# A nanobody against a KTSC domain: the strand and the helix

A tyrosine sits in the middle of this site, on a strand that offers backbone hydrogen bonds beside a helix bearing leucine, valine and isoleucine. The target was a KTSC domain-containing protein from *Agrilactobacillus composti*, possibly just one domain of it, and the binder was a nanobody. All structures and binding outcomes here were computed, and none was tested by experiment.

Target sequence: MIQLIELKLLSQSGNIVTYEFIVESEQRGQVQYNFESGQYRVEQQTITKYPTSYLVHLIAKLAEFSNLNQFPNSYTIAWY

Starting nanobody: QVQLQESGGGLVQPGGSLRLSCAASGSSISDLLLGWYRQPPGKQREWVATIDEDGEAAYADSVKGRFAISRDNAKNTVYLQMNDLKPEDTAVYYCNAGSRSDNSWGQGTQVTVSS

Structure prediction before any mutation:
């Protein structure tokens, strides 16, 4: 079974990107990610309903965007 | 509030191995997302690896197959095993501990890969 997080870029200001995320097309939240430092803040804490692996994949994907310096307007994270 | 202290950095030749440790104090790491980041000279900090409370790990493409993150909750410690080290792995390595809402950092340990 494939697990999904859908991302939508809400804003980028200074060194911070803000994404809306949707876990399994059900639970919504926002994450602010500082791409200079790797500091994050997750609001609405929707991910606490799901296994911590969702947080791992969310943060790892944002960190990958940061490593590439590319922040897509939308993205779907998928894993098994 | 968790405090993090990295250790195990040093000078190593290309192709060598090094194991970094990050000791946590002030609170348990059992529920935390743990990770390693690095900052190469003159560059911004970049993500290396993350491991969740269940041991599921993710890695940056540049280190897959060479680095392994692990956790020992009983010792309140996270590790980074670094094998087949390359000059581009030279950086200050930072331990990271994240809750489901934010993360915190250690002070860093220097790794230098040079002949």
């Amino acid at each position: 079974m494939i697990q999904l997080i859908e991302l939508k870029l809400l804003s980028q200001s200074g060194n911070i990107v803000t994404y809306e995320f949707i876990v399994e097309s059900e639970q919504r939240g926002q994450v602010q990610y500082n791409f200079e430092s790797g500091q994050y803040r997750v609001e609405q804490q929707t991910i606490t309903k799901y296994p911590t692996s969702y947080l791992v994949h969310l943060i790892a994907k944002l960190a990958e965007f940061s490593n590439l310096n590319q922040f897509p307007n939308s993205y779907t994270i998928a894993w098994y | 509030q968790v405090q993090l202290q990295e250790s195990g950095g040093g000078l190593v030749q290309p192709g060598g191995s090094l194991r970094l440790s990050c000791a946590a104090s002030g609170s348990s790491i059992s529920d935390l997302l743990l990770g390693w980041y690095r900052q190469p000279p003159g560059k911004q900090r970049e993500w290396v690896a993350t491991i969740d409370e269940d041991g599921e790990a993710a890695y940056a493409d540049s280190v897959k197959g060479r680095f392994a993150i692990s956790r020992d909750n009983a010792k309140n410690t996270v590790y980074l095993q670094m094998n087949d080290l390359k000059p581009e792995d030279t950086a200050v390595y930072y331990c990271n501990a994240g809750s489901r809402s934010d993360n915190s950092w250690g002070q860093g340990t220097q790794v230098t890969v040079s002949s």

Residues are numbered sequentially along each chain, without an antibody numbering scheme. In the starting model, CDR3 lay along the target strand around Y40, while CDR1 and CDR2 faced the helix around V56. Each round mutated the template, meaning the best design so far, and was compared with it.

## CDR3 and CDR2 across the site

Round 1 combined T50Y in CDR2 with R100P in CDR3, and predicted affinity increased. The small threonine had only grazed target V56, whereas the tyrosine rested against target I59 and A60, a nonpolar patch suited to a ring. Proline gave up the arginine's hydrogen bonds but kept contact with target T48 and L55 and paired its backbone with target V42. Either mutation could have driven the gain, and both entered the template.

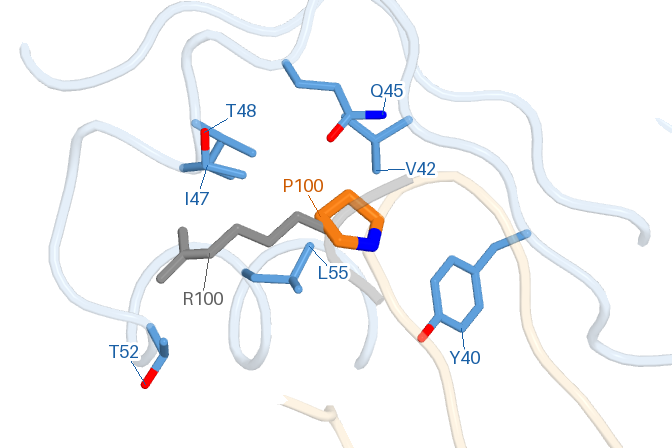
R100P near target V42, T48 and L55, with the old side chain gray, the new one orange and target residues blue. Each close-up shows one of several predicted models, with close polar atoms joined by dashes; the text counts only contacts that most of the models share.

Round 2 introduced Y50N, P100K and N103R, and the variant came out far behind in the prediction. It could not be placed reliably on the target. The mutations removed the ring from the helix and put long, charged side chains where the template met target Q39, Y40 and V42, but their effects could not be separated.

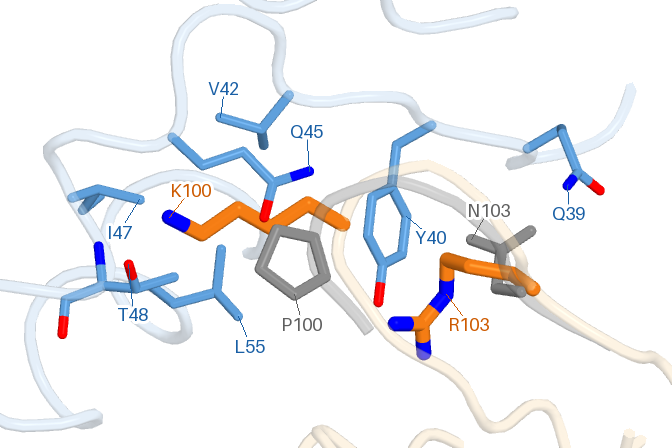
P100K and N103R laid onto the template's pose, near target Q39, Y40 and V42.

With N103Q alone in round 3, predicted affinity increased greatly. Glutamine kept the asparagine's hydrogen bonds to target Q39 and its contact with target Y40, while adding contact with Q39 and a bond to the Y40 backbone. The extra methylene probably let the amide reach the strand more comfortably. Elsewhere, binder D54 gained a hydrogen bond to target T52. This variant became the template.

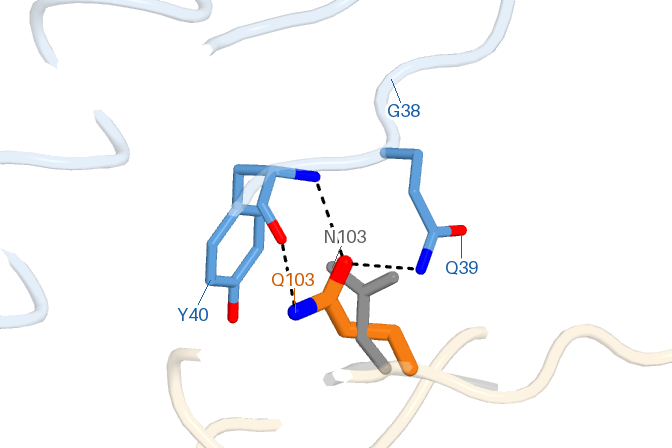
N103Q beside target G38, Q39 and Y40.

## CDR1 and CDR2 on the helix

Round 4 paired Y50P with D54I, and predicted affinity fell steeply. No dependable binding pose emerged. In the template, binder Y50 touched target Y40, I59 and A60, a span that proline could hardly cover, and proline may also have distorted the nanobody's own strand. Isoleucine could not reproduce the aspartate's hydrogen bond to target T52.

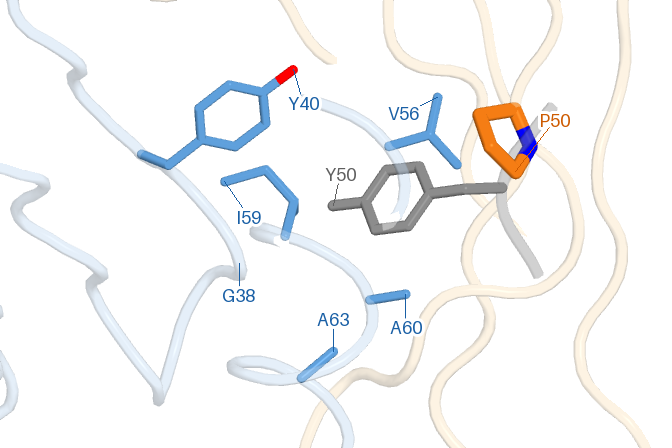
Y50P with target Y40, I59 and A60.

In round 5, L33I in CDR1 and D52L in CDR2 left the design well behind in the prediction. The original leucine at 33 lay against target L55, V56 and I59, but isoleucine reached only L55. The new leucine at 52 still touched target T52 and V56, without the aspartate's hydrogen bonds to T52 and the S53 backbone. Lost nonpolar contact, lost polar contact or both could have been responsible.

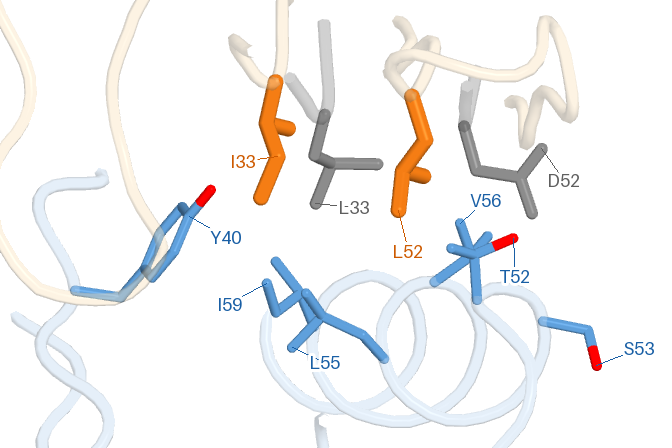
L33I and D52L facing target T52, S53, L55, V56 and I59.

Round 6 tried L33A with S101K and brought a large decrease in predicted affinity. Alanine retained only target L55 from the leucine's hydrophobic patch. Lysine traded the serine's contact with target R41 for a salt bridge to target E43, while binder D52 and D54 lost their hydrogen bonds to target T52. Whatever the salt bridge contributed, it did not offset the losses.

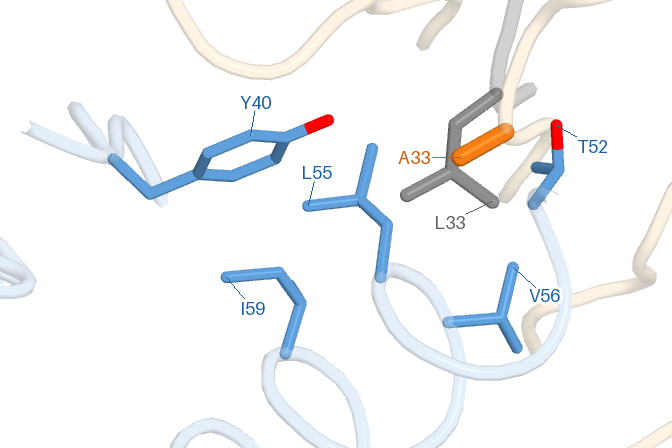
L33A near target L55, V56 and I59.

Y50N and D54G, in round 7, came out far behind in the prediction. Asparagine bonded to the backbone of target V56 in place of the ring's contacts with target Y40, I59 and A60, and glycine made no lasting contact. Framework residues Y37 and R45 also lost hydrogen bonds to the target, suggesting that the nanobody sat differently as a whole.

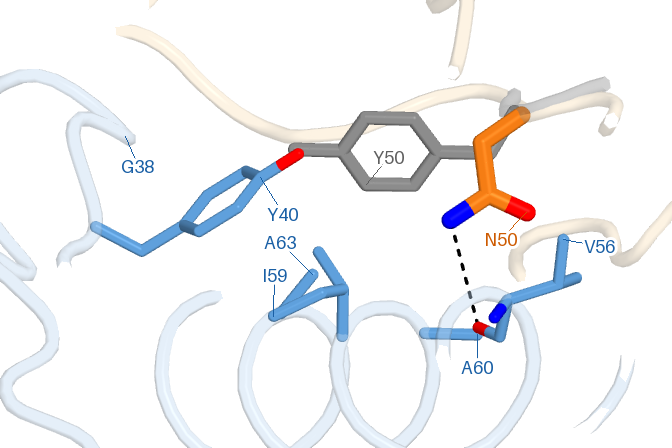
Y50N with target Y40, V56, I59 and A60.

Round 8 made the single mutation L33R, and predicted affinity dropped sharply. The model found no trustworthy arrangement of the complex. A likely reason was that target L55, V56 and I59, which had surrounded the leucine, offered nothing to compensate a buried charge.

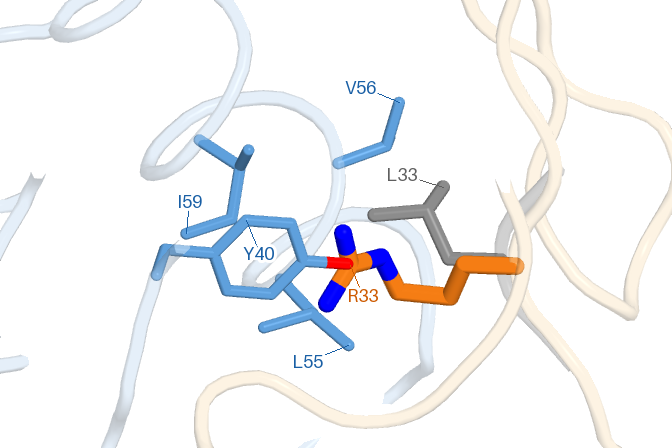
L33R laid onto the template's pose, near target L55, V56 and I59.

Y50R by itself, in round 9, also fell far behind in the prediction. Arginine touched target V56 and I59 but lacked the tyrosine's contacts with target Y40 and A60, and binder R45 and D54 lost hydrogen bonds. A flexible, charged chain appeared to be a poor substitute for a flat ring on this surface.

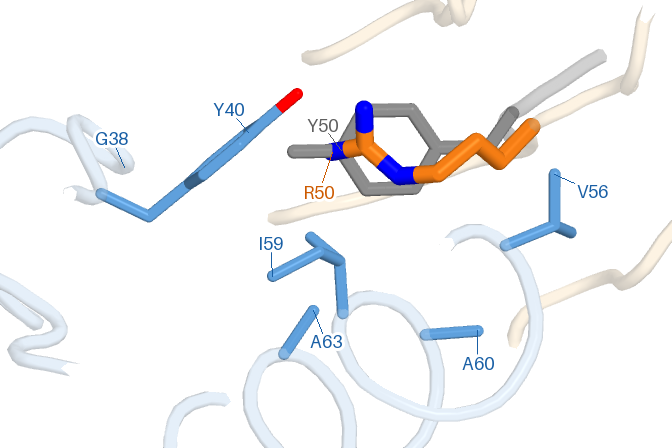
Y50R among target Y40, V56, I59 and A60.

Round 10 brought together Y50F, E53D and S101A, and predicted affinity decreased. Phenylalanine held on to target I59 and A60 but not Y40. Aspartate added a hydrogen bond to target T52, and alanine touched target Q44 instead of R41. Binder D54 and E56 lost their bonds to target T52 and H57. The missing tyrosine hydroxyl may have mattered, though this combination could not establish that.

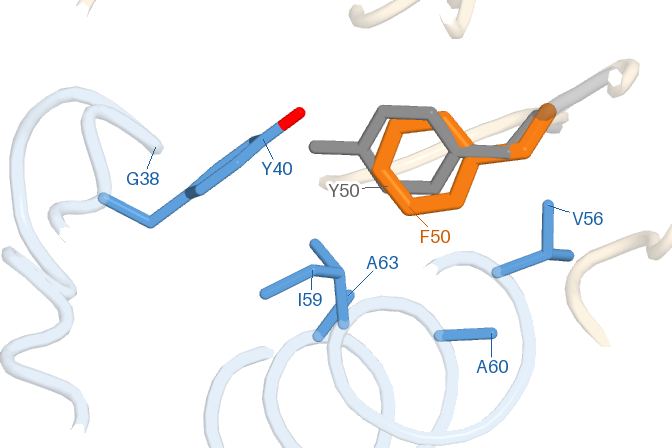
Y50F beside target Y40, I59 and A60.

After L33V, L34A and D54E in round 11, predicted affinity was essentially unchanged, and the template was retained. Valine touched target L55 and V56 but no longer I59. Position 34 had no persistent target contact before or after, and glutamate dropped the aspartate's bond to target T52. That bond therefore looked dispensable. Valine's showing also argued against blaming round 5 simply on the branching of isoleucine, which valine shares.

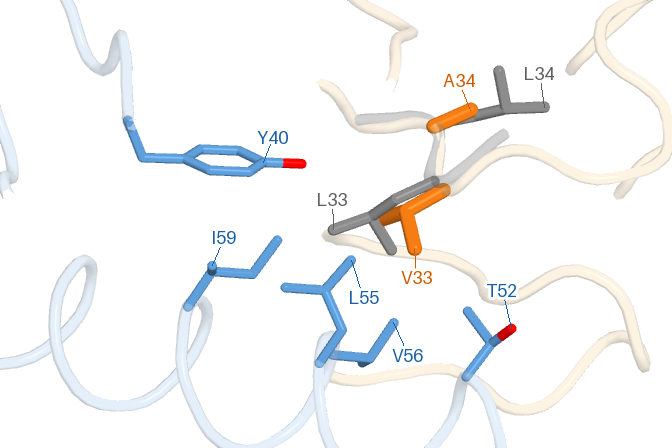
L33V and L34A, with target L55, V56 and I59.

## CDR3 along the strand

Round 12 tested Q103M, which came out far behind in the prediction. Methionine only brushed target G38 and Q39, with none of the glutamine's hydrogen bonds to Q39 and Y40. The disturbance spread to binder L33, which left target L55 and I59. Since the two side chains are similar in length, the amide was probably what suited glutamine to this position.

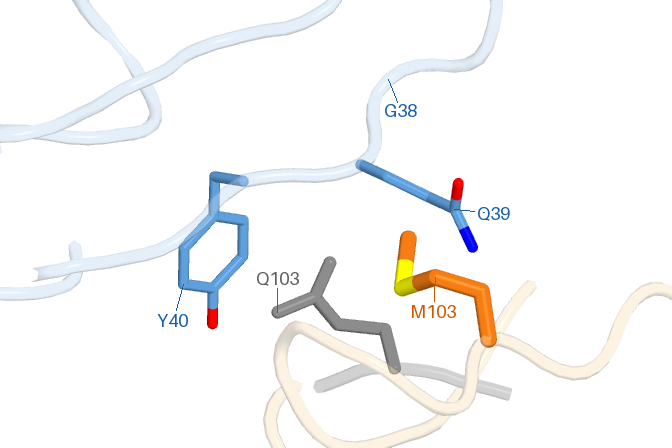
Q103M next to target G38, Q39 and Y40.

P100Y, in round 13, came out about level in the prediction and was not carried forward. Tyrosine preserved the backbone pairing with target V42 and the contact with L55, and exchanged target Q44 for Q45, I47 and T48. Binder S99 gained a backbone bond to target Y40, while binder Y50 lost contact with it. The wider footprint brought no net benefit, suggesting that the shared contacts mattered more than side-chain size.

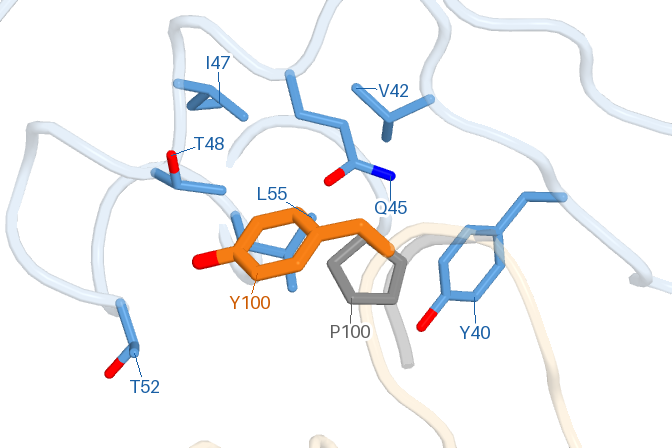
P100Y among target V42, Q45, I47, T48 and L55.

## The helix start and the strand edge

Round 14 combined D52E, E53K and S101T, and the variant came out ahead in the prediction. Glutamate at 52 kept the hydrogen bond to target T52 and the contact with V56, and lay against S53 instead of bonding to its backbone. Lysine at 53 touched target T52 much as its predecessor had. Threonine added a backbone bond to target R41, which may have secured CDR3 on the strand, while binder D54 lost its bond to target T52. No single mutation could be credited, and all three joined the template.

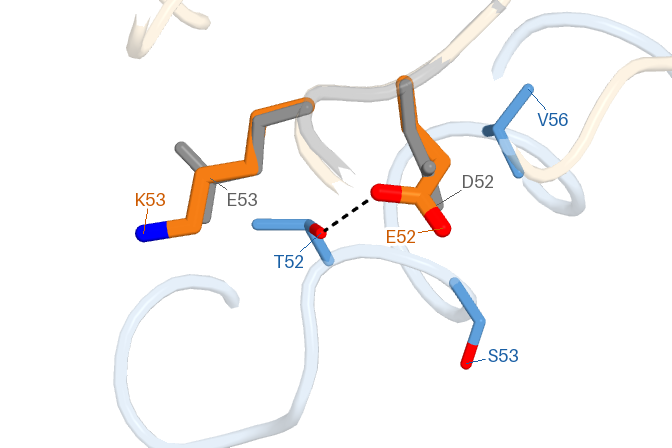
D52E and E53K near target T52, S53 and V56.

With L33F, S99Y and P100A in round 15, predicted affinity went down. Phenylalanine added target Y40 to the leucine's contacts, and tyrosine reached target T48 and L55 where serine had merely skimmed Y40. Alanine stayed paired with target V42 but lost L55, and binder Q103 lost its backbone bond to target Q39. The larger rings may have nudged CDR3 out of place, or the proline's rigidity may have been missed.

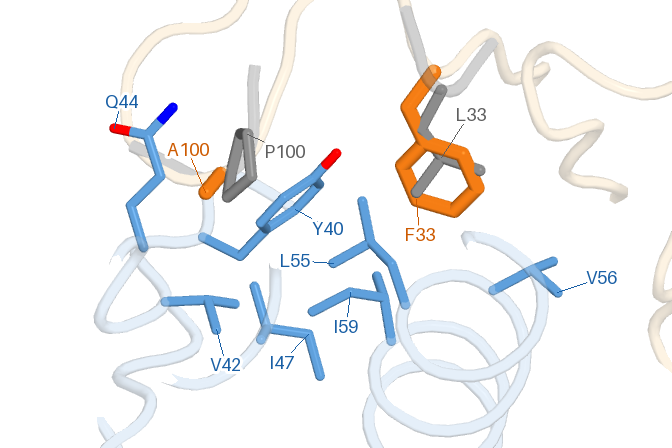
P100A and L33F with target Y40, V42, L55, V56 and I59.

Round 16 made T101L, and predicted affinity held roughly steady. Leucine kept both the backbone bond and the contact with target R41, and binder D102 gained a hydrogen bond to target Q39. The threonine hydroxyl thus seemed unnecessary, but the template kept T101.

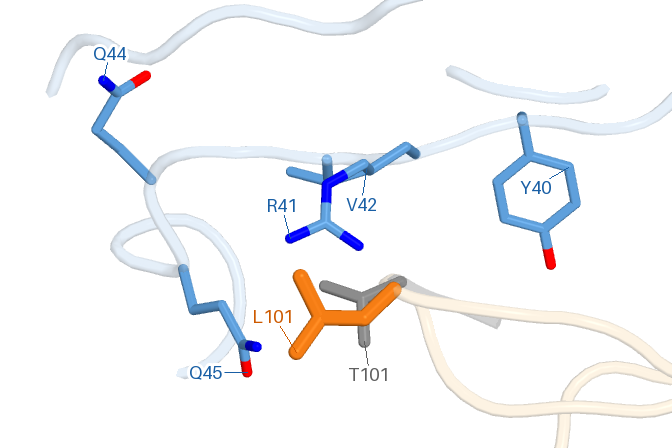
T101L beside target R41 and V42.

In round 17, E56R with T101V put the design far behind in the prediction. Glutamate had hydrogen-bonded to target H57, whereas arginine made only glancing contact with target S53. Valine preserved the threonine's interactions with target R41. Since leucine had also been tolerated at 101, E56R was the likelier cause, although it was never tested alone.

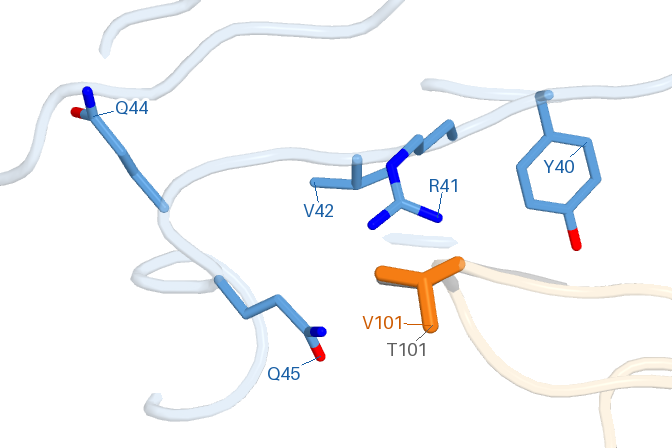
T101V beside target R41 and V42.

## The interface as a whole

The best design was the round 14 template, carrying T50Y, D52E, E53K, R100P, S101T and N103Q. It came out far ahead of the starting nanobody in the prediction, with a confidently modelled interface.

Final nanobody: QVQLQESGGGLVQPGGSLRLSCAASGSSISDLLLGWYRQPPGKQREWVAYIEKDGEAAYADSVKGRFAISRDNAKNTVYLQMNDLKPEDTAVYYCNAGSPTDQSWGQGTQVTVSS

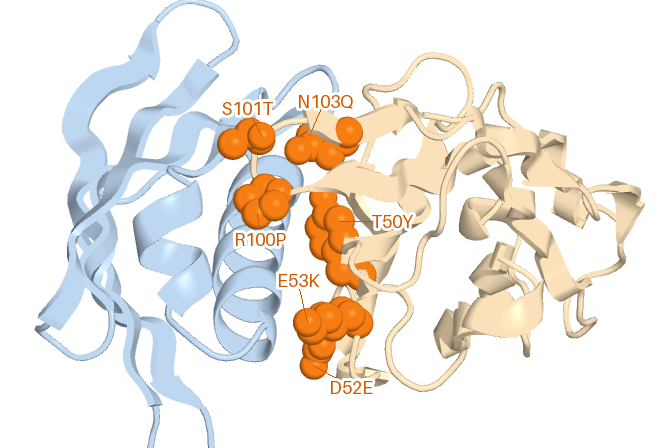
The final complex, with the target pale blue, the binder pale orange and the side chains that differ from the start as orange spheres.

On the target strand, the predictions favored hydrogen bonding from CDR3. The clearest preference was for glutamine at binder 103, long and polar enough to engage target Q39 and Y40. Binder 100 and 101 bonded through their backbones to target V42 and R41 and allowed more variety: proline or tyrosine at 100, threonine or leucine at 101.

On the helix, the predictions favored tyrosine at binder 50, over target I59 and A60, and a medium aliphatic residue at 33, facing target L55 and V56. Leucine served there, and valine was tolerated in one combination. Acidic residues at binder 52 and 56 supplied hydrogen bonds to target T52 and H57, though the evidence for them came from combined mutations. Framework residues Y37, Q44, R45, W47 and W105 completed the interface and were never varied.

The predictions argued most directly against arginine at binder 33 or 50 and against exchanging the amide at 103 for a nonpolar side chain. Extra bulk or a new salt bridge did not by itself mark a better design, and the favored ones held the strand's hydrogen bonds and the helix's nonpolar contacts together.